# A minibinder against a rosid glutathione transferase

The target is a glutathione transferase from rosids, possibly just one domain of it. Enzymes of this family typically attach glutathione to reactive compounds.

Target sequence: MGERGDVALVHACEEKLEKVFDVYEERLSKSSYLAGEAFTLADLSHLPGIRYLIDEVKLGHLVTERKNVNAWWKDISNRPAWKKLMSLASDY

Starting design, a 93-residue minibinder: HPQYSKKPLIYLRYLLEFMELGAEFIKKVDKVMEEDEEEEEEEEEEEEEEDEEEEEKKKRRKRRKIAKLAKEFGKHNFRLQRKVNRELRKLDQ

Folding the sequences together gives this model.
Amino acid sequence: MGERGDVALVHACEEKLEKVFDVYEERLSKSSYLAGEAFTLADLSHLPGIRYLIDEVKLGHLVTERKNVNAWWKDISNRPAWKKLMSLASDY
Amino acid sequence: HPQYSKKPLIYLRYLLEFMELGAEFIKKVDKVMEEDEEEEEEEEEEEEEEDEEEEEKKKRRKRRKIAKLAKEFGKHNFRLQRKVNRELRKLDQ
Repeated sequence: MGERGDVALVHACEEKLEKVFDVYEERLSKSSYLAGEAFTLADLSHLPGIRYLIDEVKLGHLVTERKNVNAWWKDISNRPAWKKLMSLASDY
Repeated sequence: HPQYSKKPLIYLRYLLEFMELGAEFIKKVDKVMEEDEEEEEEEEEEEEEEDEEEEEKKKRRKRRKIAKLAKEFGKHNFRLQRKVNRELRKLDQ
């Protein structure tokens, strides 16, 4: 039963992610995308990681609890750009 | 516990690293947007020319800096994701 260390590790990571998502929320309250009003690679690159966070790690509340992060995520995840992302990752 | 297996923990660790780099990227964007009284001209003398044209040049320079930062940040994330995927494929073997 060595699960106490794993639980503490997950909790510490979640706590740090909460702080990071607060930084994202502040930025996105001022602009439509991370680098301003235009969609860029900075936004696109989040698709695989945040999708996994929601679907596999089950920490989607970090996104849905933040109005601007949630709206941003819905915007970028509905774009066909994620197919392009997968293609670019394969080429490199 | 599935949530404590190697795969979810590996992903969580790498995601945290990437998101922390994203927060640093955001701070760099904020800094570019707020400042601009640094190194900008060489030895060009200061004349009474149109402030409007000069302000437009500053805005274009800021956009270029931010676009470069966004591109580099995005490229690093893709490289990190490929590294993570290789690690996960090793566990499936």

The site is mostly helical. One target stretch presents V10, C13, L17, V20, F21, V23, Y24 and R27, another runs from L41 to V57, and the loop between them supplies L34 and A35. Binder helix 1 lies along this surface, with helix 3 near the loop and target L41 to H46.

Nothing here was tested at the bench: the structures and all effects on binding are a model's predictions. Each trial mutates the running best and is compared with it. Residues belong to the binder unless labelled as the target's.

## The surface around target V23 and R27

Trial 1 is E20→Y/I26→D/N77→S. E20 grazes target K16 and V20, I26 packs against target V23, Y24 and R27, and N77 hydrogen-bonds to the backbone of target S45. The set is predicted to impair binding severely. Y20 rests on target V20, while S77 loses the hydrogen bond. D26 forms a salt bridge with target R27 but leaves Y24; placing a carboxylate against nonpolar surface may cost more than the bridge returns.

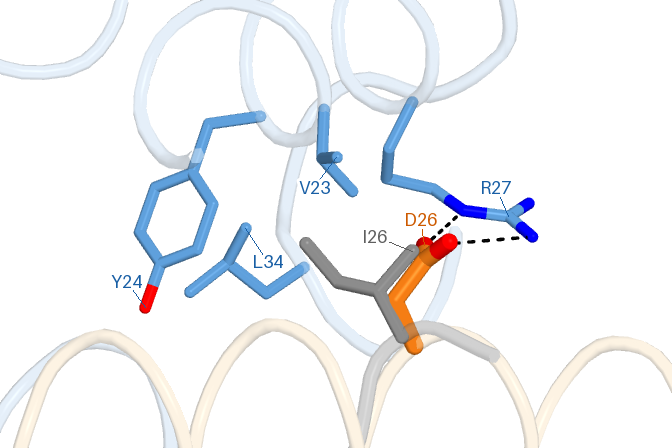
I26→D beside target V23, Y24, R27 and L34, with the old side chain gray, the new one orange and target residues blue. Here and below, any dashes link polar atoms that lie close in one sampled model; some don't hold up in repeat predictions, and the text doesn't count them.

Trial 2, I26→V/F73→R/N77→M, revisits two of those positions and replaces the helix 3 ring lying on target A42 and H46. This design is predicted to bind worse. V26 keeps isoleucine's partners, but R73 only brushes target S45 and M77 cannot supply asparagine's hydrogen bond. The cost may therefore lie in helix 3.

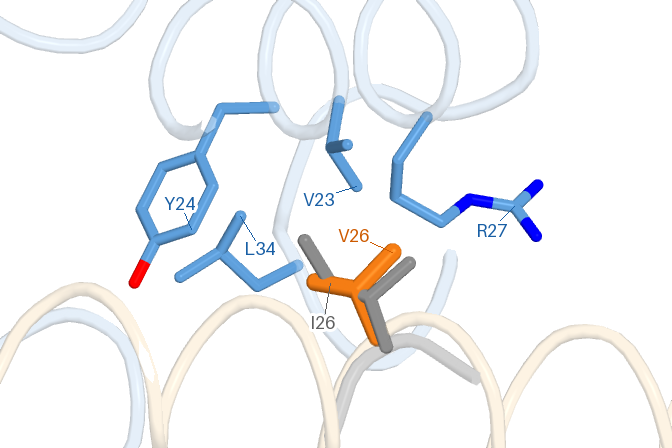
I26→V with target V23, Y24, R27 and L34.

Trial 3, P8→F/I26→T, changes a proline skimming target Y52 and the isoleucine on target V23, Y24 and R27. The pair is predicted to improve binding and becomes the running best. F8 reaches target V57. T26 retains only target R27, but K27 now meets target V23 and D30 gains a salt bridge to target K30, while N77 slips off target S45. Removing a helical proline or reseating the helix could explain the gain.

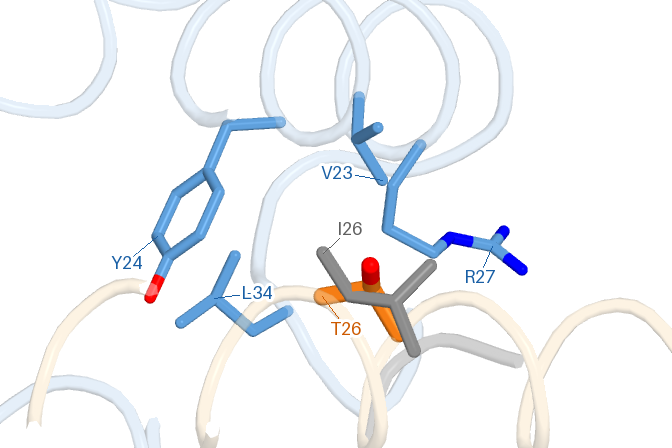
I26→T with target V23, Y24, R27 and L34.

## The target V10 and C13 patch and the groove beyond

Trial 4 is L12→F/G74→H. L12 sits on target V10, C13 and V57, while G74 has no lasting contact. The change is predicted to be neutral. F12 extends to target L17 and L59, and H74 finds target L41 and A42. Evidently, covering more surface need not bring a predicted gain.

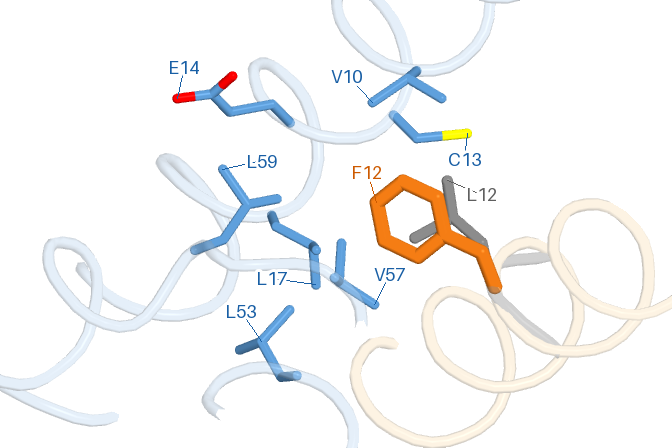
L12→F among target V10, C13, L17, V57 and L59.

In trial 5, Q3→H/L12→F/E20→Q, the same leucine changes along with a free loop glutamine and the glutamate near target K16 and V20. The calculation disfavors the combination. H3 leans on target E3, F12 repeats its wider reach, and Q20 stays peripheral. These contacts offer no clear explanation.

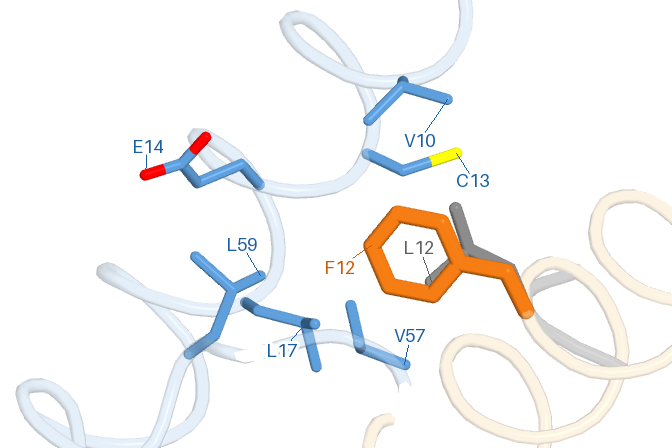
L12→F beside target V10, C13, E14, L17, V57 and L59.

Trial 6, P2→R/G22→M/M33→E, alters residues in glancing contact with target E3, Y24 and R27, respectively. It is predicted to destabilize the complex. R2 hydrogen-bonds to the backbone of target E56, E33 pairs with target R27, and M22 lodges among target Y24, L34, A42 and H46. However, F25 loses target L34 and A42, and D30 loses target K30. Methionine may crowd out F25 where glycine left room.

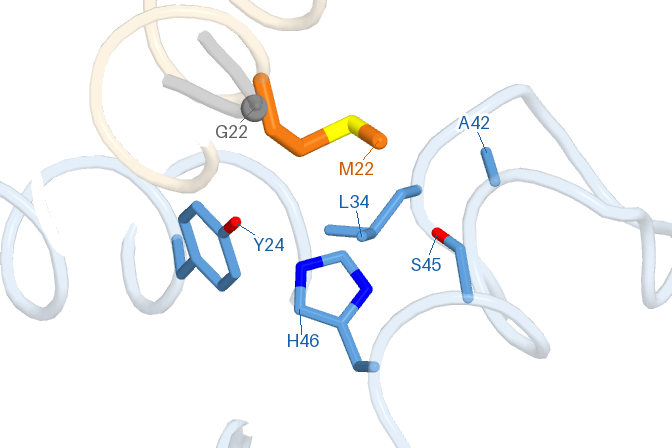
G22→M with target Y24, L34, A42, S45 and H46.

Trial 7 is L12→E/T26→S, at the leucine on target V10, C13 and V57 and the threonine on target R27. The mutations are predicted to be strongly deleterious. E12 brings a negative charge into a hydrophobic patch, close to the like charge of target E14, which probably accounts for much of the penalty. S26, lacking threonine's methyl group, scarcely reaches target V23 and R27.

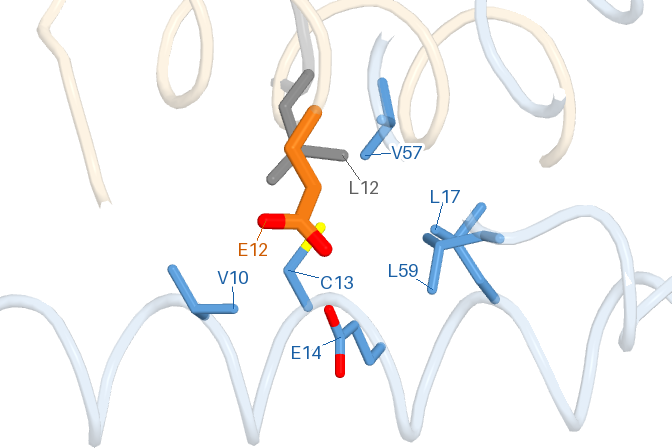
L12→E near target V10, C13, E14 and V57.

Trial 8, F8→M/L9→Q, replaces the ring on target V57 and the leucine on target D6. Predicted binding is essentially unchanged. M8 shifts to target Y52, and Q9 lies against target D6 and L9. This end of the helix seems to accept several arrangements.

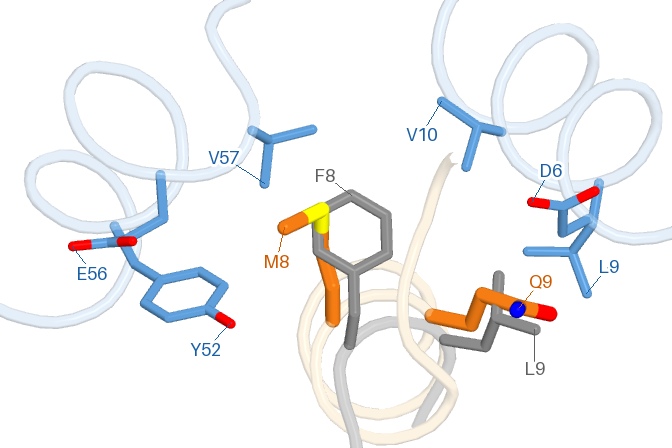
F8→M/L9→Q with target D6, L9, V10, Y52 and V57.

## The rim of the interface

Trial 9 is D30→E/N77→K. D30 forms salt bridges with target R27 and K30, and N77 now only skims target S45. The calculation shows no real preference. E30 keeps both bridges and K77 settles against target S45, suggesting that either acid can serve this basic edge.

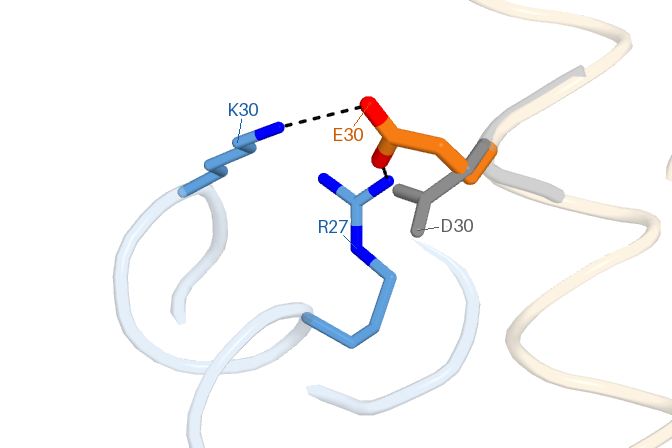
D30→E facing target R27 and K30.

Trial 10, Q3→L/V29→F, changes the free loop glutamine and a valine against target R27. The result is predicted to bind worse. L3 grazes target E3 and V7, and F29 adds target A35, but A23 and K27 come off target V23 and L12 off target V57. The larger ring may lever the helix out of position.

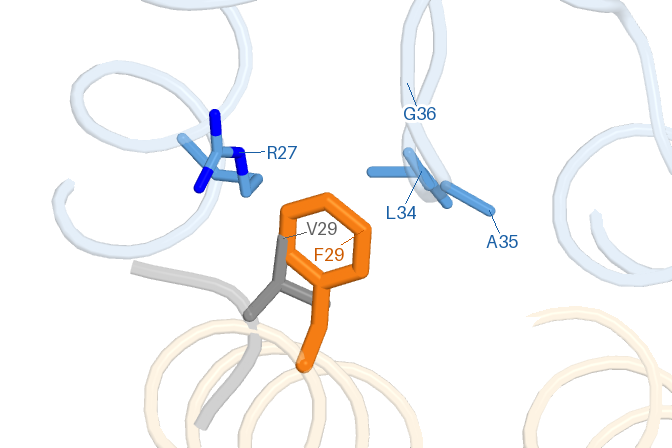
V29→F beside target R27, L34, A35 and G36.

Trial 11 is Q3→H/F8→A/E20→Q. Of the old residues, only F8 is firmly engaged, on target V57. The set is predicted to be neutral. All three replacements touch the target only lightly, but Y4 moves onto target V57, perhaps compensating. The ring at position 8 thus looks dispensable, and its bulk is an unlikely sole explanation for trial 3.

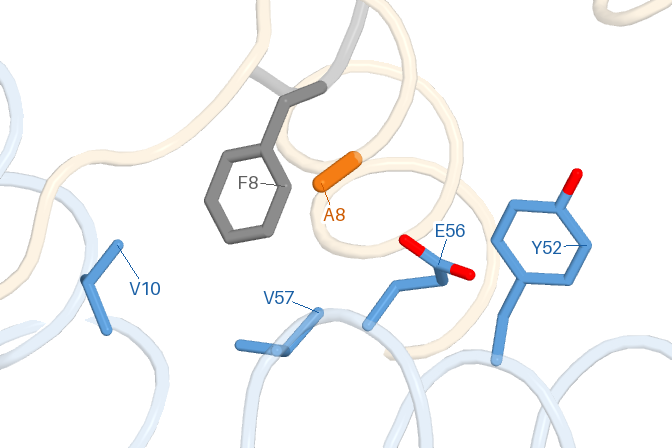
F8→A with target V10, Y52, E56 and V57.

Trial 12, F73→S/N77→Q, replaces the ring on target A42 and H46 and the asparagine near target S45. The complex is predicted to be about as stable as before. S73 has no lasting contact, while Q77 hydrogen-bonds to target S45 and H46. Those bonds may offset the lost packing, a compensation absent in trial 2.

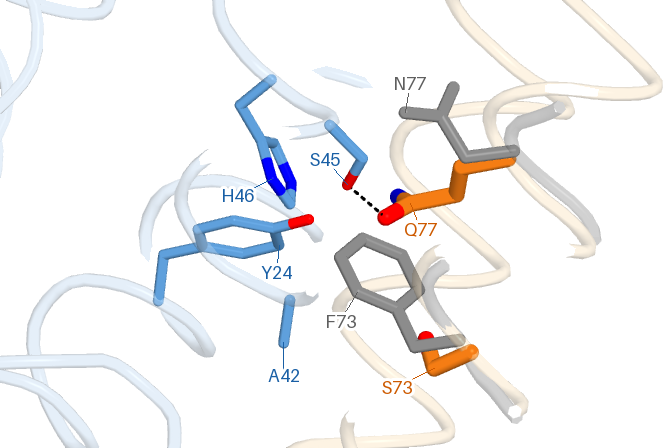
F73→S/N77→Q near target A42, S45 and H46, with the old binder laid onto the new pose.

## The middle of helix 1 and its flanks

Trial 13 is R13→Q/M19→L/A70→Q. M19 sits centrally among target L17, V20, F21, Y24 and H46; R13 and A70 make no steady contact. The trio is predicted to be beneficial and becomes the running best. Q13 grazes target C13. L19 packs against target L17 and F21, and its backbone hydrogen-bonds to target Y24. Q70 lies on target A35 and T40, hydrogen-bonding to the latter. A compact central side chain and a new helix 3 anchor are both plausible contributors.

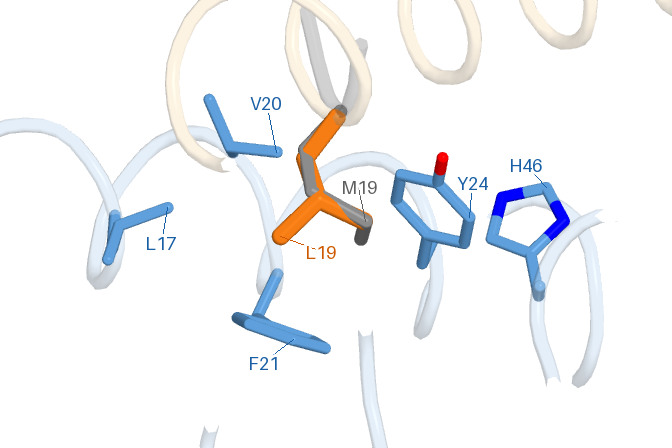
M19→L among target L17, V20, F21, Y24 and H46.

Trial 14, Q3→H/L12→F/D30→N, changes the loop glutamine, the leucine on target V10, C13 and V57, and the acid bridging target R27 and K30. It is predicted to impair binding. H3 hydrogen-bonds to target E3 and F12 again spreads out, while N30 trades the salt bridges for a hydrogen bond to target R27. Lost charge pairing is a likely cause, although trial 5 also fared worse with H3 and F12 together.

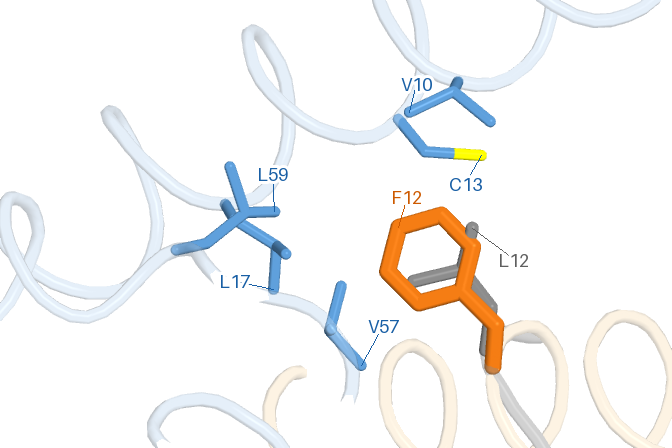
L12→F with target V10, C13, L17, V57 and L59.

Trial 15, Q3→H/D36→T, involves loop residues with no steady hold on the target. It is predicted to leave binding about the same. Neither replacement engages the target, which probably explains the indifference.

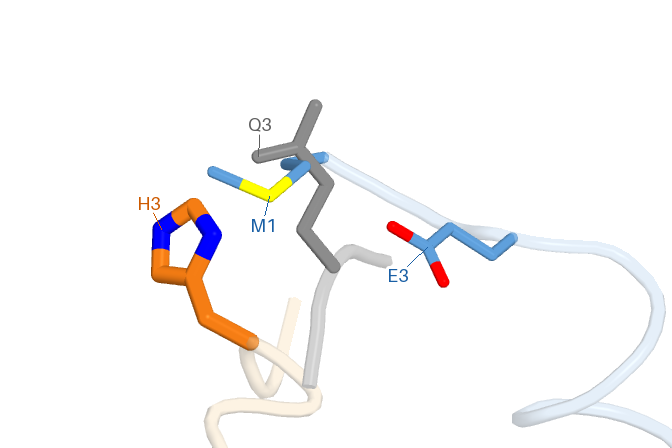
Q3→H with target M1 and E3.

Trial 16 is Y11→R/L12→F/K62→R. Y11 lies on target Y52, L12 occupies its hydrophobic patch, and K62 is off the interface. The calculation neither favors nor disfavors the set. R11 still rests on target Y52, plausibly through its long aliphatic stem. F12 adds target L17 and L59 as before, and R62 stays free.

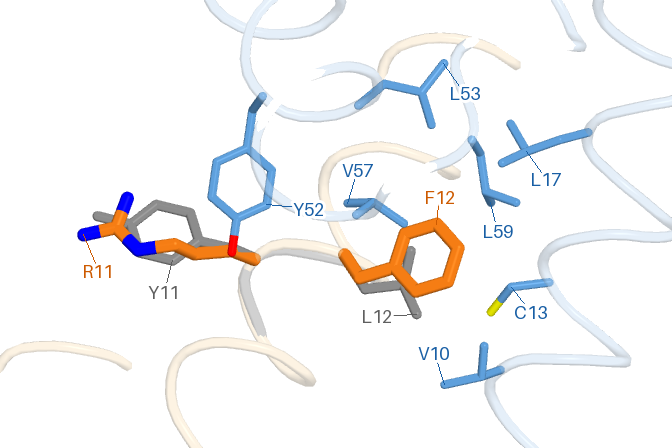
Y11→R/L12→F with target V10, C13, L17, Y52, V57 and L59.

Trial 17 is H1→F/L19→N/A23→V. H1 skims target E3 and V7, L19 engages target L17, F21 and Y24, and A23 fits against target V23 and Y24. This design is predicted to bind far worse. F1 makes no lasting contact, N19 loses target F21 and Y24, and the new valine shifts to target V20. A polar amide probably suits this hydrophobic center poorly, and branching at position 23 may push the helix away.

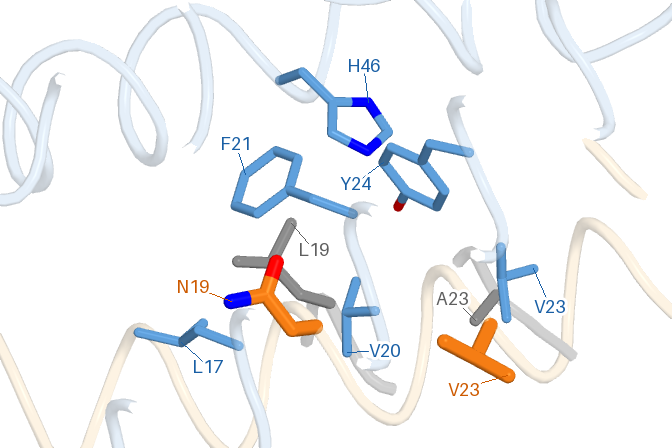
L19→N/A23→V among target L17, V20, F21, V23 and Y24.

Trial 18, Q3→Y/Q13→Y/L19→W, replaces the free glutamine, the glutamine near target C13, and the leucine on target L17 and F21. The mutations are predicted to destabilize the complex. Y3 and Y13 find target E3 and L9, respectively. W19 reaches widely, as far as target G49 and I50, but F18 loses target S45 and F25 loses target L34. Tryptophan may be too large for its neighbors to stay seated.

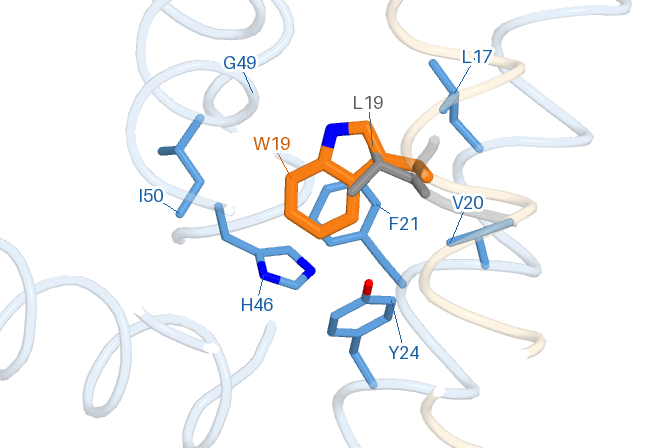
W19, from L19→W, among target L17, F21, Y24, H46, G49 and I50.

Trial 19 is F18→N/V29→Y/A67→Y. F18 covers target S45 and H46, V29 touches target R27 and A35, and A67 is uninvolved. The calculation strongly disfavors the set. N18 only brushes target G49, and Y67 remains free. Y29 hydrogen-bonds to the backbone of target A35, but T26 loses target L34 and D30 no longer packs against target R27. Losing the F18 ring and crowding position 29 may both contribute.

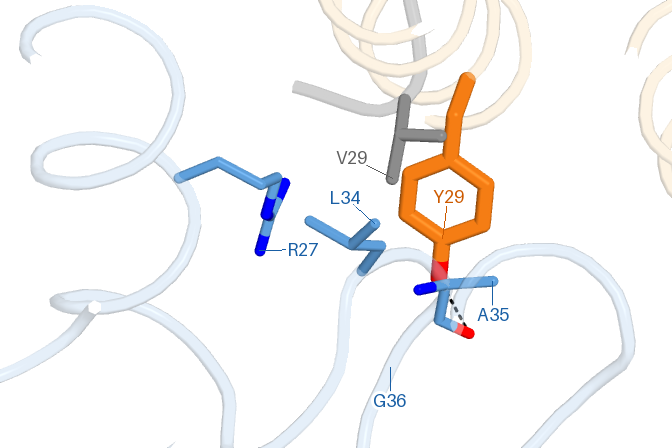
V29→Y beside target R27, L34, A35 and G36.

## The whole interface

The overall best is the trial 13 design, carrying P8→F/R13→Q/M19→L/I26→T/A70→Q. It is predicted to bind far better than the start, with a confidently modelled interface.

Final design: HPQYSKKFLIYLQYLLEFLELGAEFTKKVDKVMEEDEEEEEEEEEEEEEEDEEEEEKKKRRKRRKIAKLQKEFGKHNFRLQRKVNRELRKLDQ

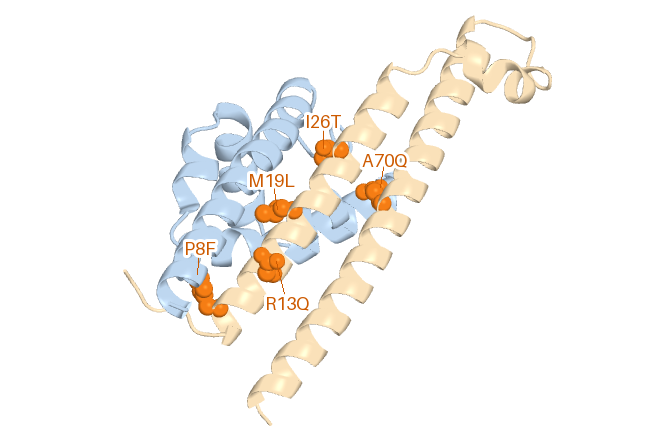
The final complex, with the target pale blue, the binder pale orange and side chains that differ from the start as orange spheres.

## What this target wants

No mutation was tried alone, so these preferences are inferences. The predictions favor a hydrophobic face along helix 1: L12 on target V10, C13 and V57, a medium-sized L19 on target L17 and F21, and a ring at position 18 over target S45 and H46. L15, L16 and F25 complete that face, though they were never varied. Phenylalanine at 12 can be tolerated but brings no predicted gain.

Farther along, the predictions favor small residues at 22 and 23, threonine at 26, valine at 29, and an acid at 30 facing target R27 and K30. On helix 3, the best design uses Q70 to hydrogen-bond to target T40 and F73 to cover target A42 and H46; serine at 73 is tolerated alongside Q77. Positions 8, 9 and 11 appear permissive.

The calculations argue against an acid at 12 or 26, a small polar residue at 18 or 19, and added bulk at 19, 22 or 29, where new contacts repeatedly come with the loss of neighboring ones.